User: The target is a homing endonuclease LAGLIDADG domain-containing protein from Actinomycetota.

Target sequence: MARRAGRLHVAGAMLYWAEGDKGSRNSARLTNSDPDLLVMFVRFLRTYFELPNEKLRVTCNLFADHLDRQVEIEQFWLDLLELPRTCLCKSSVNVYSKYSQKKRRNKLPYGTTRVGVNSTQVVQSIYGSIQEYGGFERPDWLD

Starting minibinder: SMREAIKEEIAVLKAIHANMEKQYDDFVDYLENDGDPEDEEFIEIANEMKASADATQKVIDALEALLQ

Reply: All structures and effects on binding here are computed estimates, untested by experiment.

User: True or false: binder substitutions Phe27→Asn/Ser52→Ala would boost predicted affinity.

Reply: False; predicted affinity falls sharply. Phe27, in helix 1, rests against target Phe63 and Leu108, while Ser52, in helix 2, meets target Glu19. The variant has no reliable pose. Putting a small polar group against a hydrophobic patch may be costly, but neither substitution is isolated. The starting design remains the parent.

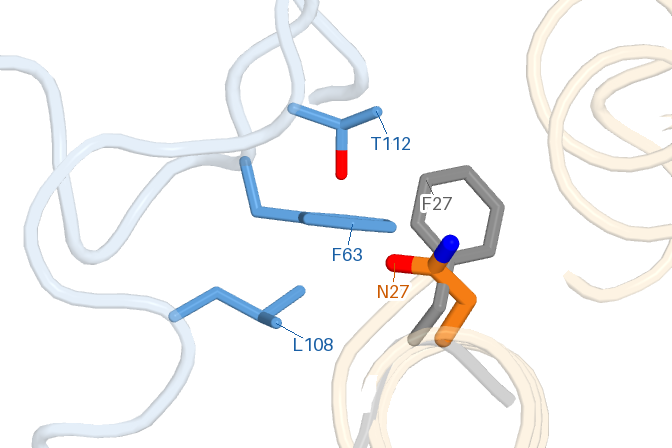
Phe27→Asn laid onto the parent's pose, with the old side chain gray, the new one orange, and target Phe63, Leu108 and Thr112 blue. Here and below, any dashes link polar atoms that lie close in one sampled model; the description keeps to bonds found in a majority of the models.

User: Up, down, or flat: modeled binding after Asp26→Leu?

Reply: Up, in the model, making this the new parent. Leucine keeps this helix 1 position against target Lys107 and Leu108 but gives up the salt bridge to Lys107. It plausibly suits the neighboring leucine and lysine's hydrocarbon stem better. The pose also shifts, adding a hydrogen bond from binder Asn19 to target Asp34.

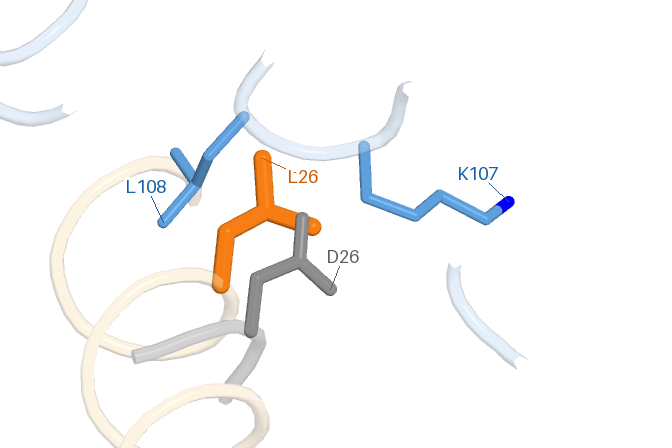
Asp26→Leu beside target Lys107 and Leu108.

User: Is predicted binding worse or better with Asn19→Ser/Asp25→Glu?

Reply: Better, as predicted, so both helix 1 substitutions join Leu26 in the parent. Asn19 hydrogen-bonds to target Asn32 and Asp34; serine keeps only the latter bond. Position 25 makes no lasting contact either way. Binder Ile16 and Met20 now reach target Trp17, perhaps because serine leaves more room, though the credit belongs to the pair.

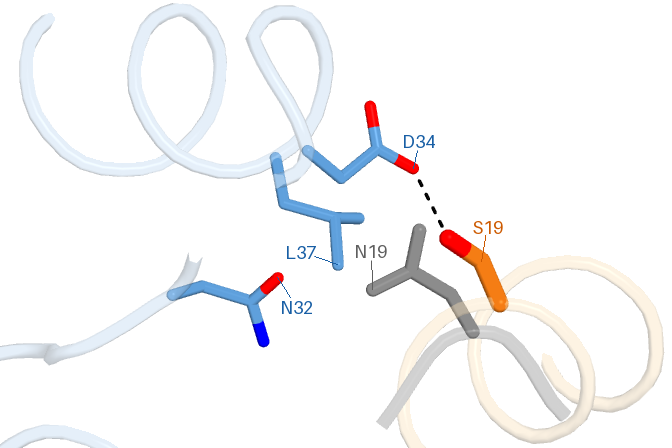
Asn19→Ser near target Asn32, Asp34 and Leu37.

User: If Leu31→Phe/Glu48→Lys were the only difference from the parent, would binding remain the same?

Reply: No, it is predicted to decrease greatly. Leu31, in helix 1, touches target Phe63. Glu48, in helix 2, forms salt bridges with target Arg29 and Arg114 and a hydrogen bond with Thr31. Lysine would probably repel those arginines, and phenylalanine might crowd its neighbor, but no dependable pose emerges. Neither is kept.

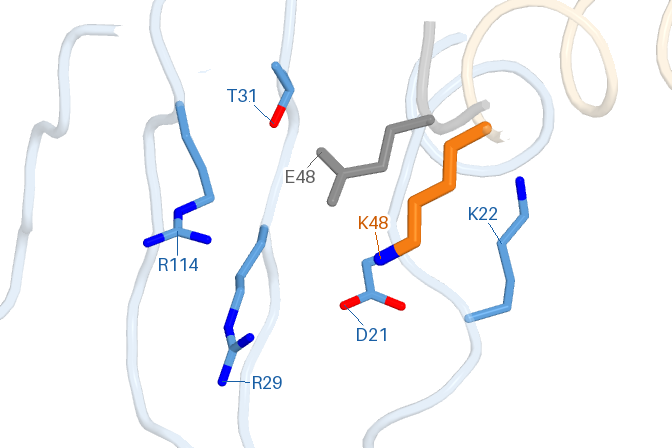
Glu48→Lys near target Arg29, Thr31 and Arg114.

User: True or false: Ile16→Leu would raise modeled affinity.

Reply: False; modeled affinity drops steeply, and Ile16 stays. This helix 1 residue lies against target Trp17 and Leu37. Leucine keeps Leu37 but trades Trp17 for Leu15 and Ala18, and in the shifted pose binder Ser19 loses its hydrogen bond. The side chains are equally large, so branching seems to matter.

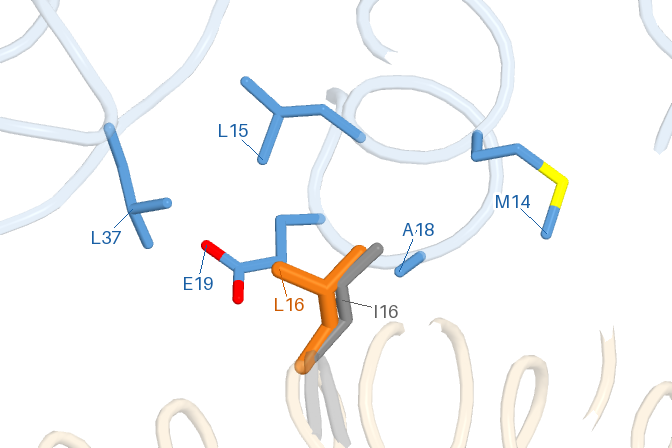
Ile16→Leu near target Leu15, Ala18 and Leu37, with the old binder laid onto the new pose.

User: Up, down, or flat: binding after Glu9→Ala/Asp34→Tyr?

Reply: Far down, by prediction, so the parent stands. In helix 1, Glu9 contacts target Arg7 and hydrogen-bonds to the backbone of His9, which alanine's side chain cannot do. Binder Asp34 only grazes the target loop around Lys102. The variant cannot be placed with confidence, and the blame cannot be divided.

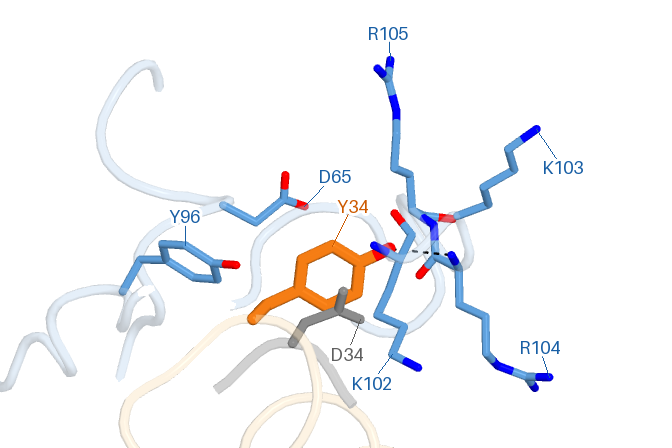
Asp34→Tyr near target Tyr96, Lys102 and Lys103.

User: Is binding worse or better with Glu9→Val?

Reply: Much worse in the model, so Glu9 stays. Valine meets target Met14 instead of Arg7 and His9, and the binder moves, separating its Ile16 from target Trp17. Glutamate's long polar side chain may help hold this end of the helix in place.

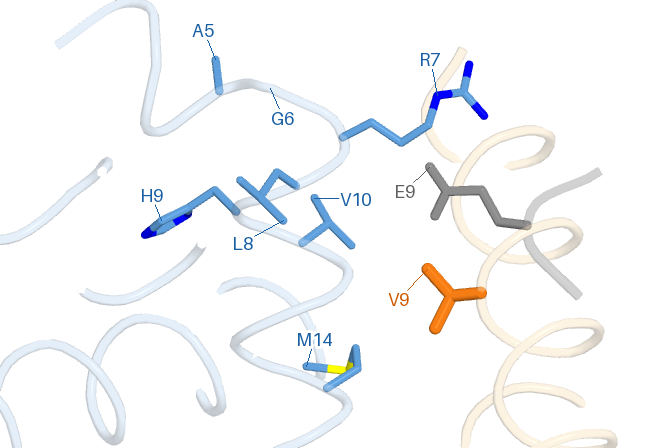
Glu9→Val among target Arg7, His9 and Met14.

User: If only Leu13→Met changed, would binding remain the same?

Reply: No, a large decrease is predicted, and Leu13 is retained. This helix 1 leucine sits against target Val10, whereas methionine reaches Met14. The pose shifts, and binder Ile16 and Met20 both leave target Trp17. A shorter, branched side chain apparently fits better than a flexible one.

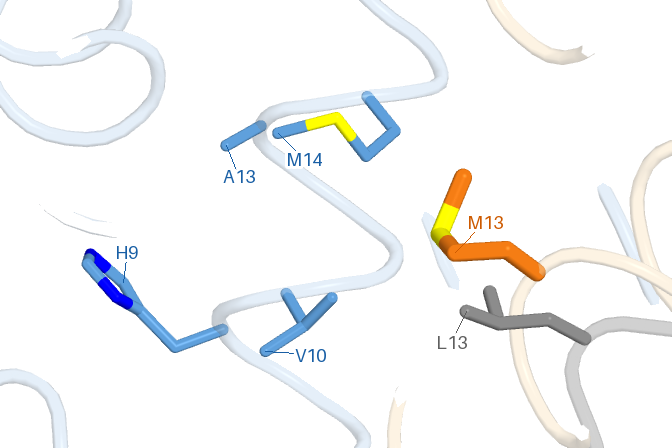
Leu13→Met near target Val10 and Met14.

User: True or false: Ile16→Tyr/Tyr30→Met would boost affinity.

Reply: False; computed affinity goes far down, and both are discarded. Binder Tyr16 hydrogen-bonds to the backbone of target Ala11 and touches Met14 and Leu15, but lacks isoleucine's contact with Trp17. Further along helix 1, Met30 still meets target Phe63 and Leu108, yet loses tyrosine's hydrogen bonds to Asp65 and the Arg105 backbone. Either loss could contribute.

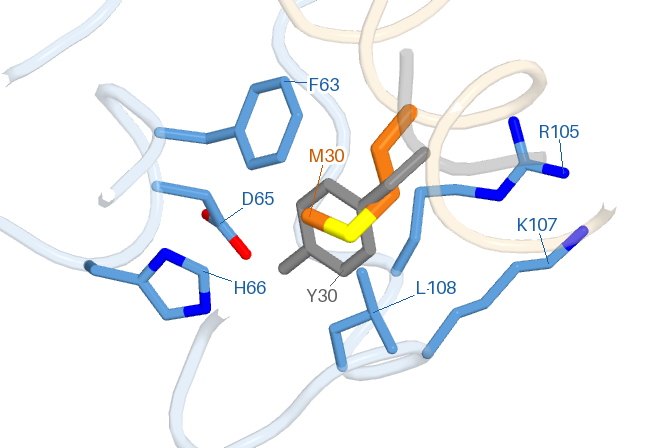
Tyr30→Met near target Phe63, Asp65, Arg105 and Leu108.

User: Up, down, or flat: binding after Ala55→Ile?

Reply: Down by a wide margin in the prediction, so alanine stays. Ala55, in helix 2, rests against target Tyr16. The variant yields no trustworthy pose; a reasonable guess is that isoleucine is too bulky for a space that suits a methyl group.

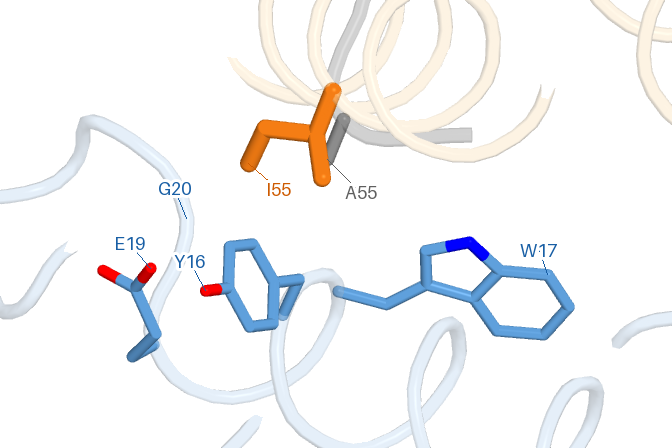
Ala55→Ile laid onto the parent's pose, near target Tyr16 and Trp17.

User: Is binding worse or better with Glu48→Asp/Val59→Leu?

Reply: Far worse, as modeled, and neither carries forward. Asp48 keeps the negative charge but has no stable target contact, suggesting it is too short to reach the arginines. Leu59, also in helix 2, exchanges target Ala13 for Trp17 and Phe136. Either substitution could drive the accompanying change of pose.

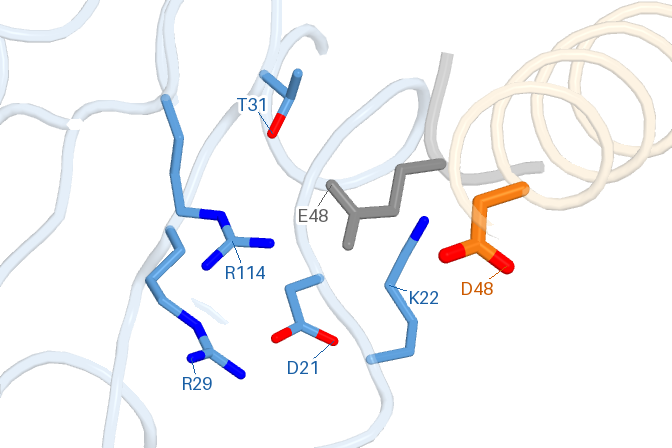
Glu48→Asp near target Lys22, Arg29 and Arg114.

User: If Glu41→Tyr/Glu48→Phe were the only difference, would binding remain the same?

Reply: No, it is expected to weaken greatly, so the parent holds. In helix 2, Tyr41 hydrogen-bonds to target Asn61, where glutamate bonds to Ser92. Phe48 lies along target Glu19, Gly20 and Asp21 in an altered pose. Losing the arginine salt bridges is a plausible cost, though not an isolated one.

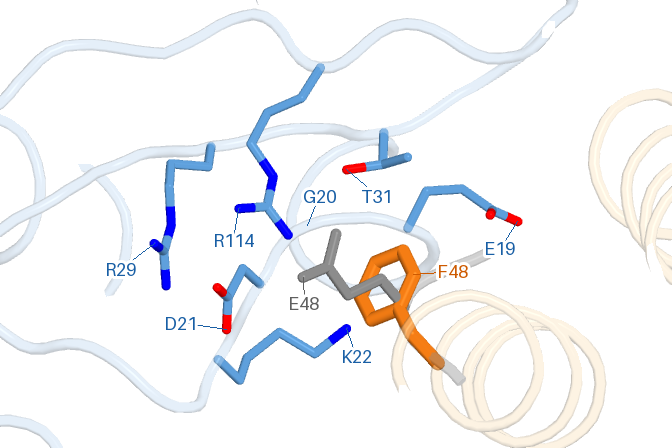
Glu48→Phe near target Glu19, Asp21, Arg29 and Arg114.

User: True or false: Met20→Asn would strengthen binding.

Reply: False; predicted binding weakens sharply, and Met20 stays. From helix 1, methionine contacts target Trp17 and Leu37. Asparagine instead hydrogen-bonds to target Glu19 as the binder repositions. That bond seems a poor exchange for hydrophobic packing.

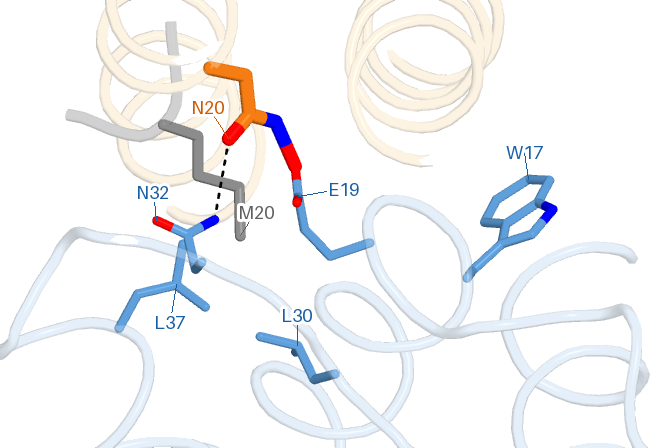
Met20→Asn near target Trp17, Glu19 and Leu37.

User: Up, down, or flat: binding after Ile45→Gln?

Reply: Steeply down in the model, so Ile45 remains. It sits in helix 2 against target Asn61. Although that neighbor is polar, glutamine gives no convincing pose. The contacts do not explain why; compact nonpolar shape may be what matters.

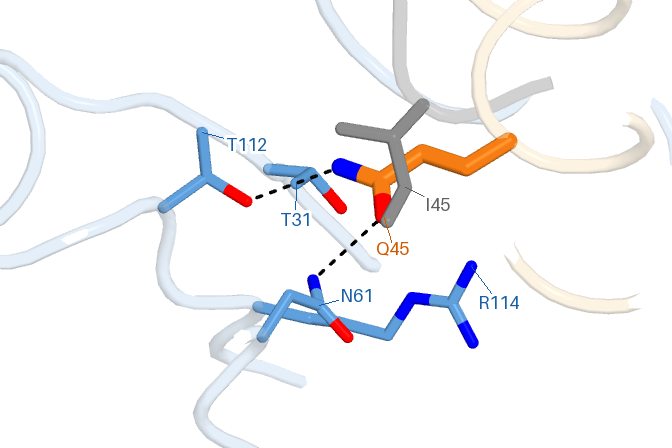
Ile45→Gln near target Asn61, Thr112 and Arg114.

User: Is binding worse or better with Glu9→Ala/Tyr30→Glu?

Reply: Worse, by prediction, and the parent is unchanged. The pose shifts, with Ala9 meeting target Met14 instead of Arg7 and His9. Glu30 still touches target Phe63, but loses tyrosine's hydrogen bonds and brings a negative charge near Asp65. Repulsion may add to the cost of the lost bonds.

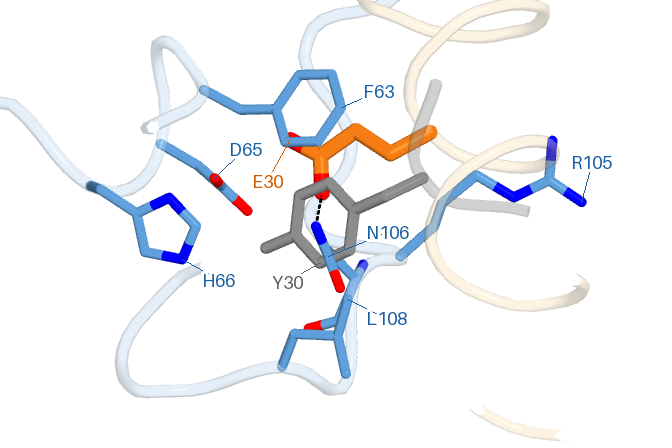
Tyr30→Glu near target Phe63, Asp65 and Arg105.

User: With Gly35→Asp/Asp39→Gln as the only difference, would binding remain the same?

Reply: No, computed binding falls a long way, and both are dropped. They lie in the loop between the helices, where Gly35 skims target Phe63, Asn94 and Tyr96, and Asp39 hydrogen-bonds to Asn94. The loop may need glycine's flexibility or aspartate's bond, but the variant's placement is too uncertain to tell.

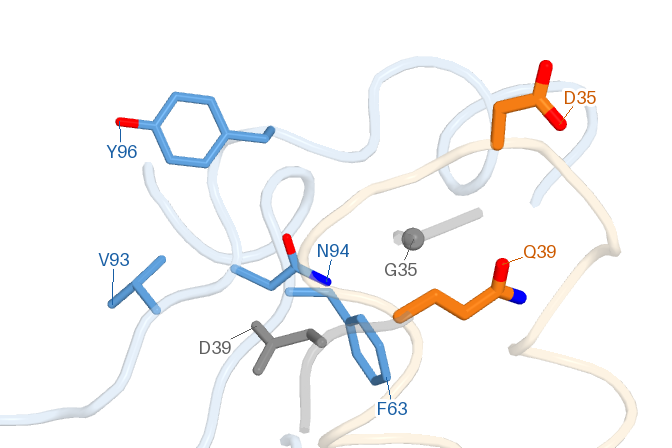
Gly35→Asp/Asp39→Gln near target Phe63, Asn94 and Tyr96.

User: True or false: Asp34→Tyr/Leu63→Thr would boost affinity.

Reply: False; predicted affinity stays about level, so the parent is kept. Binder Tyr34 engages target Lys102 and Arg104, with a backbone hydrogen bond to the latter, where aspartate only brushes that loop. In helix 2, Thr63 preserves leucine's contact with target His9. The new contacts may be worth little, or the substitutions may offset each other.

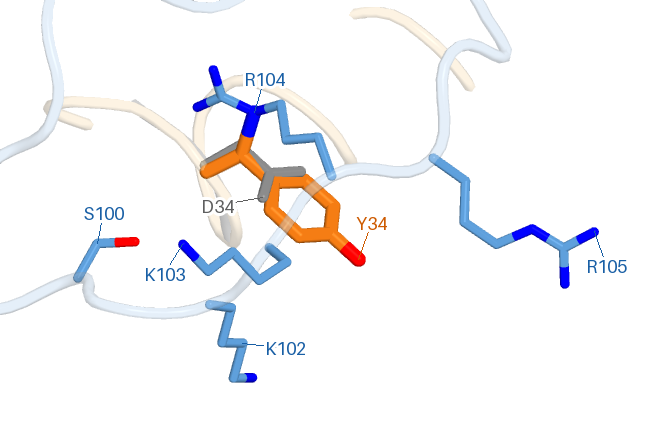
Asp34→Tyr beside target Lys102 and Arg104.

User: Up, down, or flat: binding after Tyr30→Glu/Phe42→Met?

Reply: Far down, as modeled, and neither is adopted. Phe42, in helix 2, spans the target strands at Asn61 to Phe63 and Ser92 to Asn94. Methionine may cover them less well than a flat ring, while Glu30 could repel target Asp65. No reliable pose is available to check either idea.

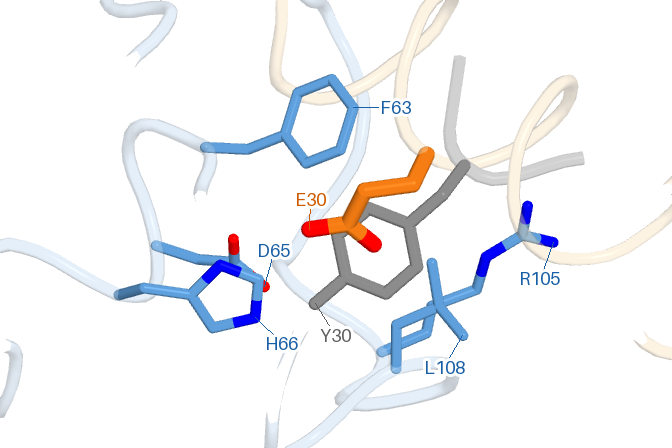
Tyr30→Glu near target Phe63, Asp65 and Leu108.

User: Which design is best overall?

Reply: The one carrying Asn19→Ser/Asp25→Glu/Asp26→Leu, which has a confidently modeled interface and is predicted to bind far better than the start.

Final sequence: SMREAIKEEIAVLKAIHASMEKQYELFVDYLENDGDPEDEEFIEIANEMKASADATQKVIDALEALLQ

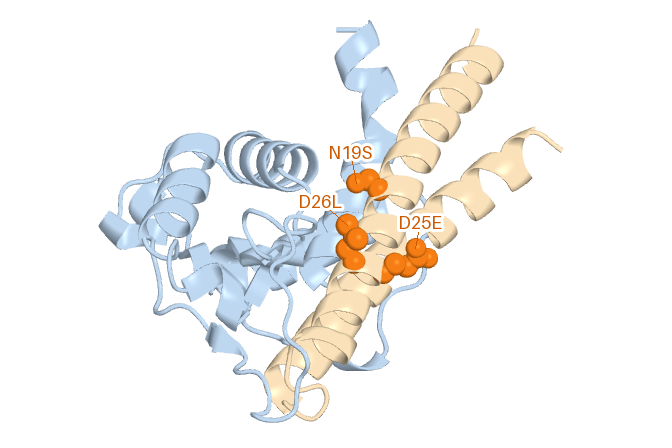
The final complex, with the target pale blue, the binder pale orange and side chains that differ from the start as orange spheres.

User: What does this target want from a binder?

Reply: Along helix 1, the predictions favor closely fitted hydrophobic side chains: Leu13 against target Val10, Ile16 and Met20 against target Trp17 and Leu37, and Leu26 against target Lys107 and Leu108. They also favor polar Glu9 at target His9 and, in helix 2, nonpolar Ile45 at target Asn61 and small Ala55 at target Tyr16.

Paired substitutions give less direct support for Ser19 bonding to target Asp34, for aromatic Phe27, Tyr30 and Phe42 around target Phe63, and for the loop's Gly35 and Asp39. The same goes for Glu48, whose length and charge appear to suit target Arg29 and Arg114.

The predictions argue against bulk at binder position 55, polar amides at 20 or 45, and probably an acid at 30 or anything that loses the salt bridges at 48. Even conservative substitutions at 13 and 16 are disfavored, both pulling position 16 away from target Trp17.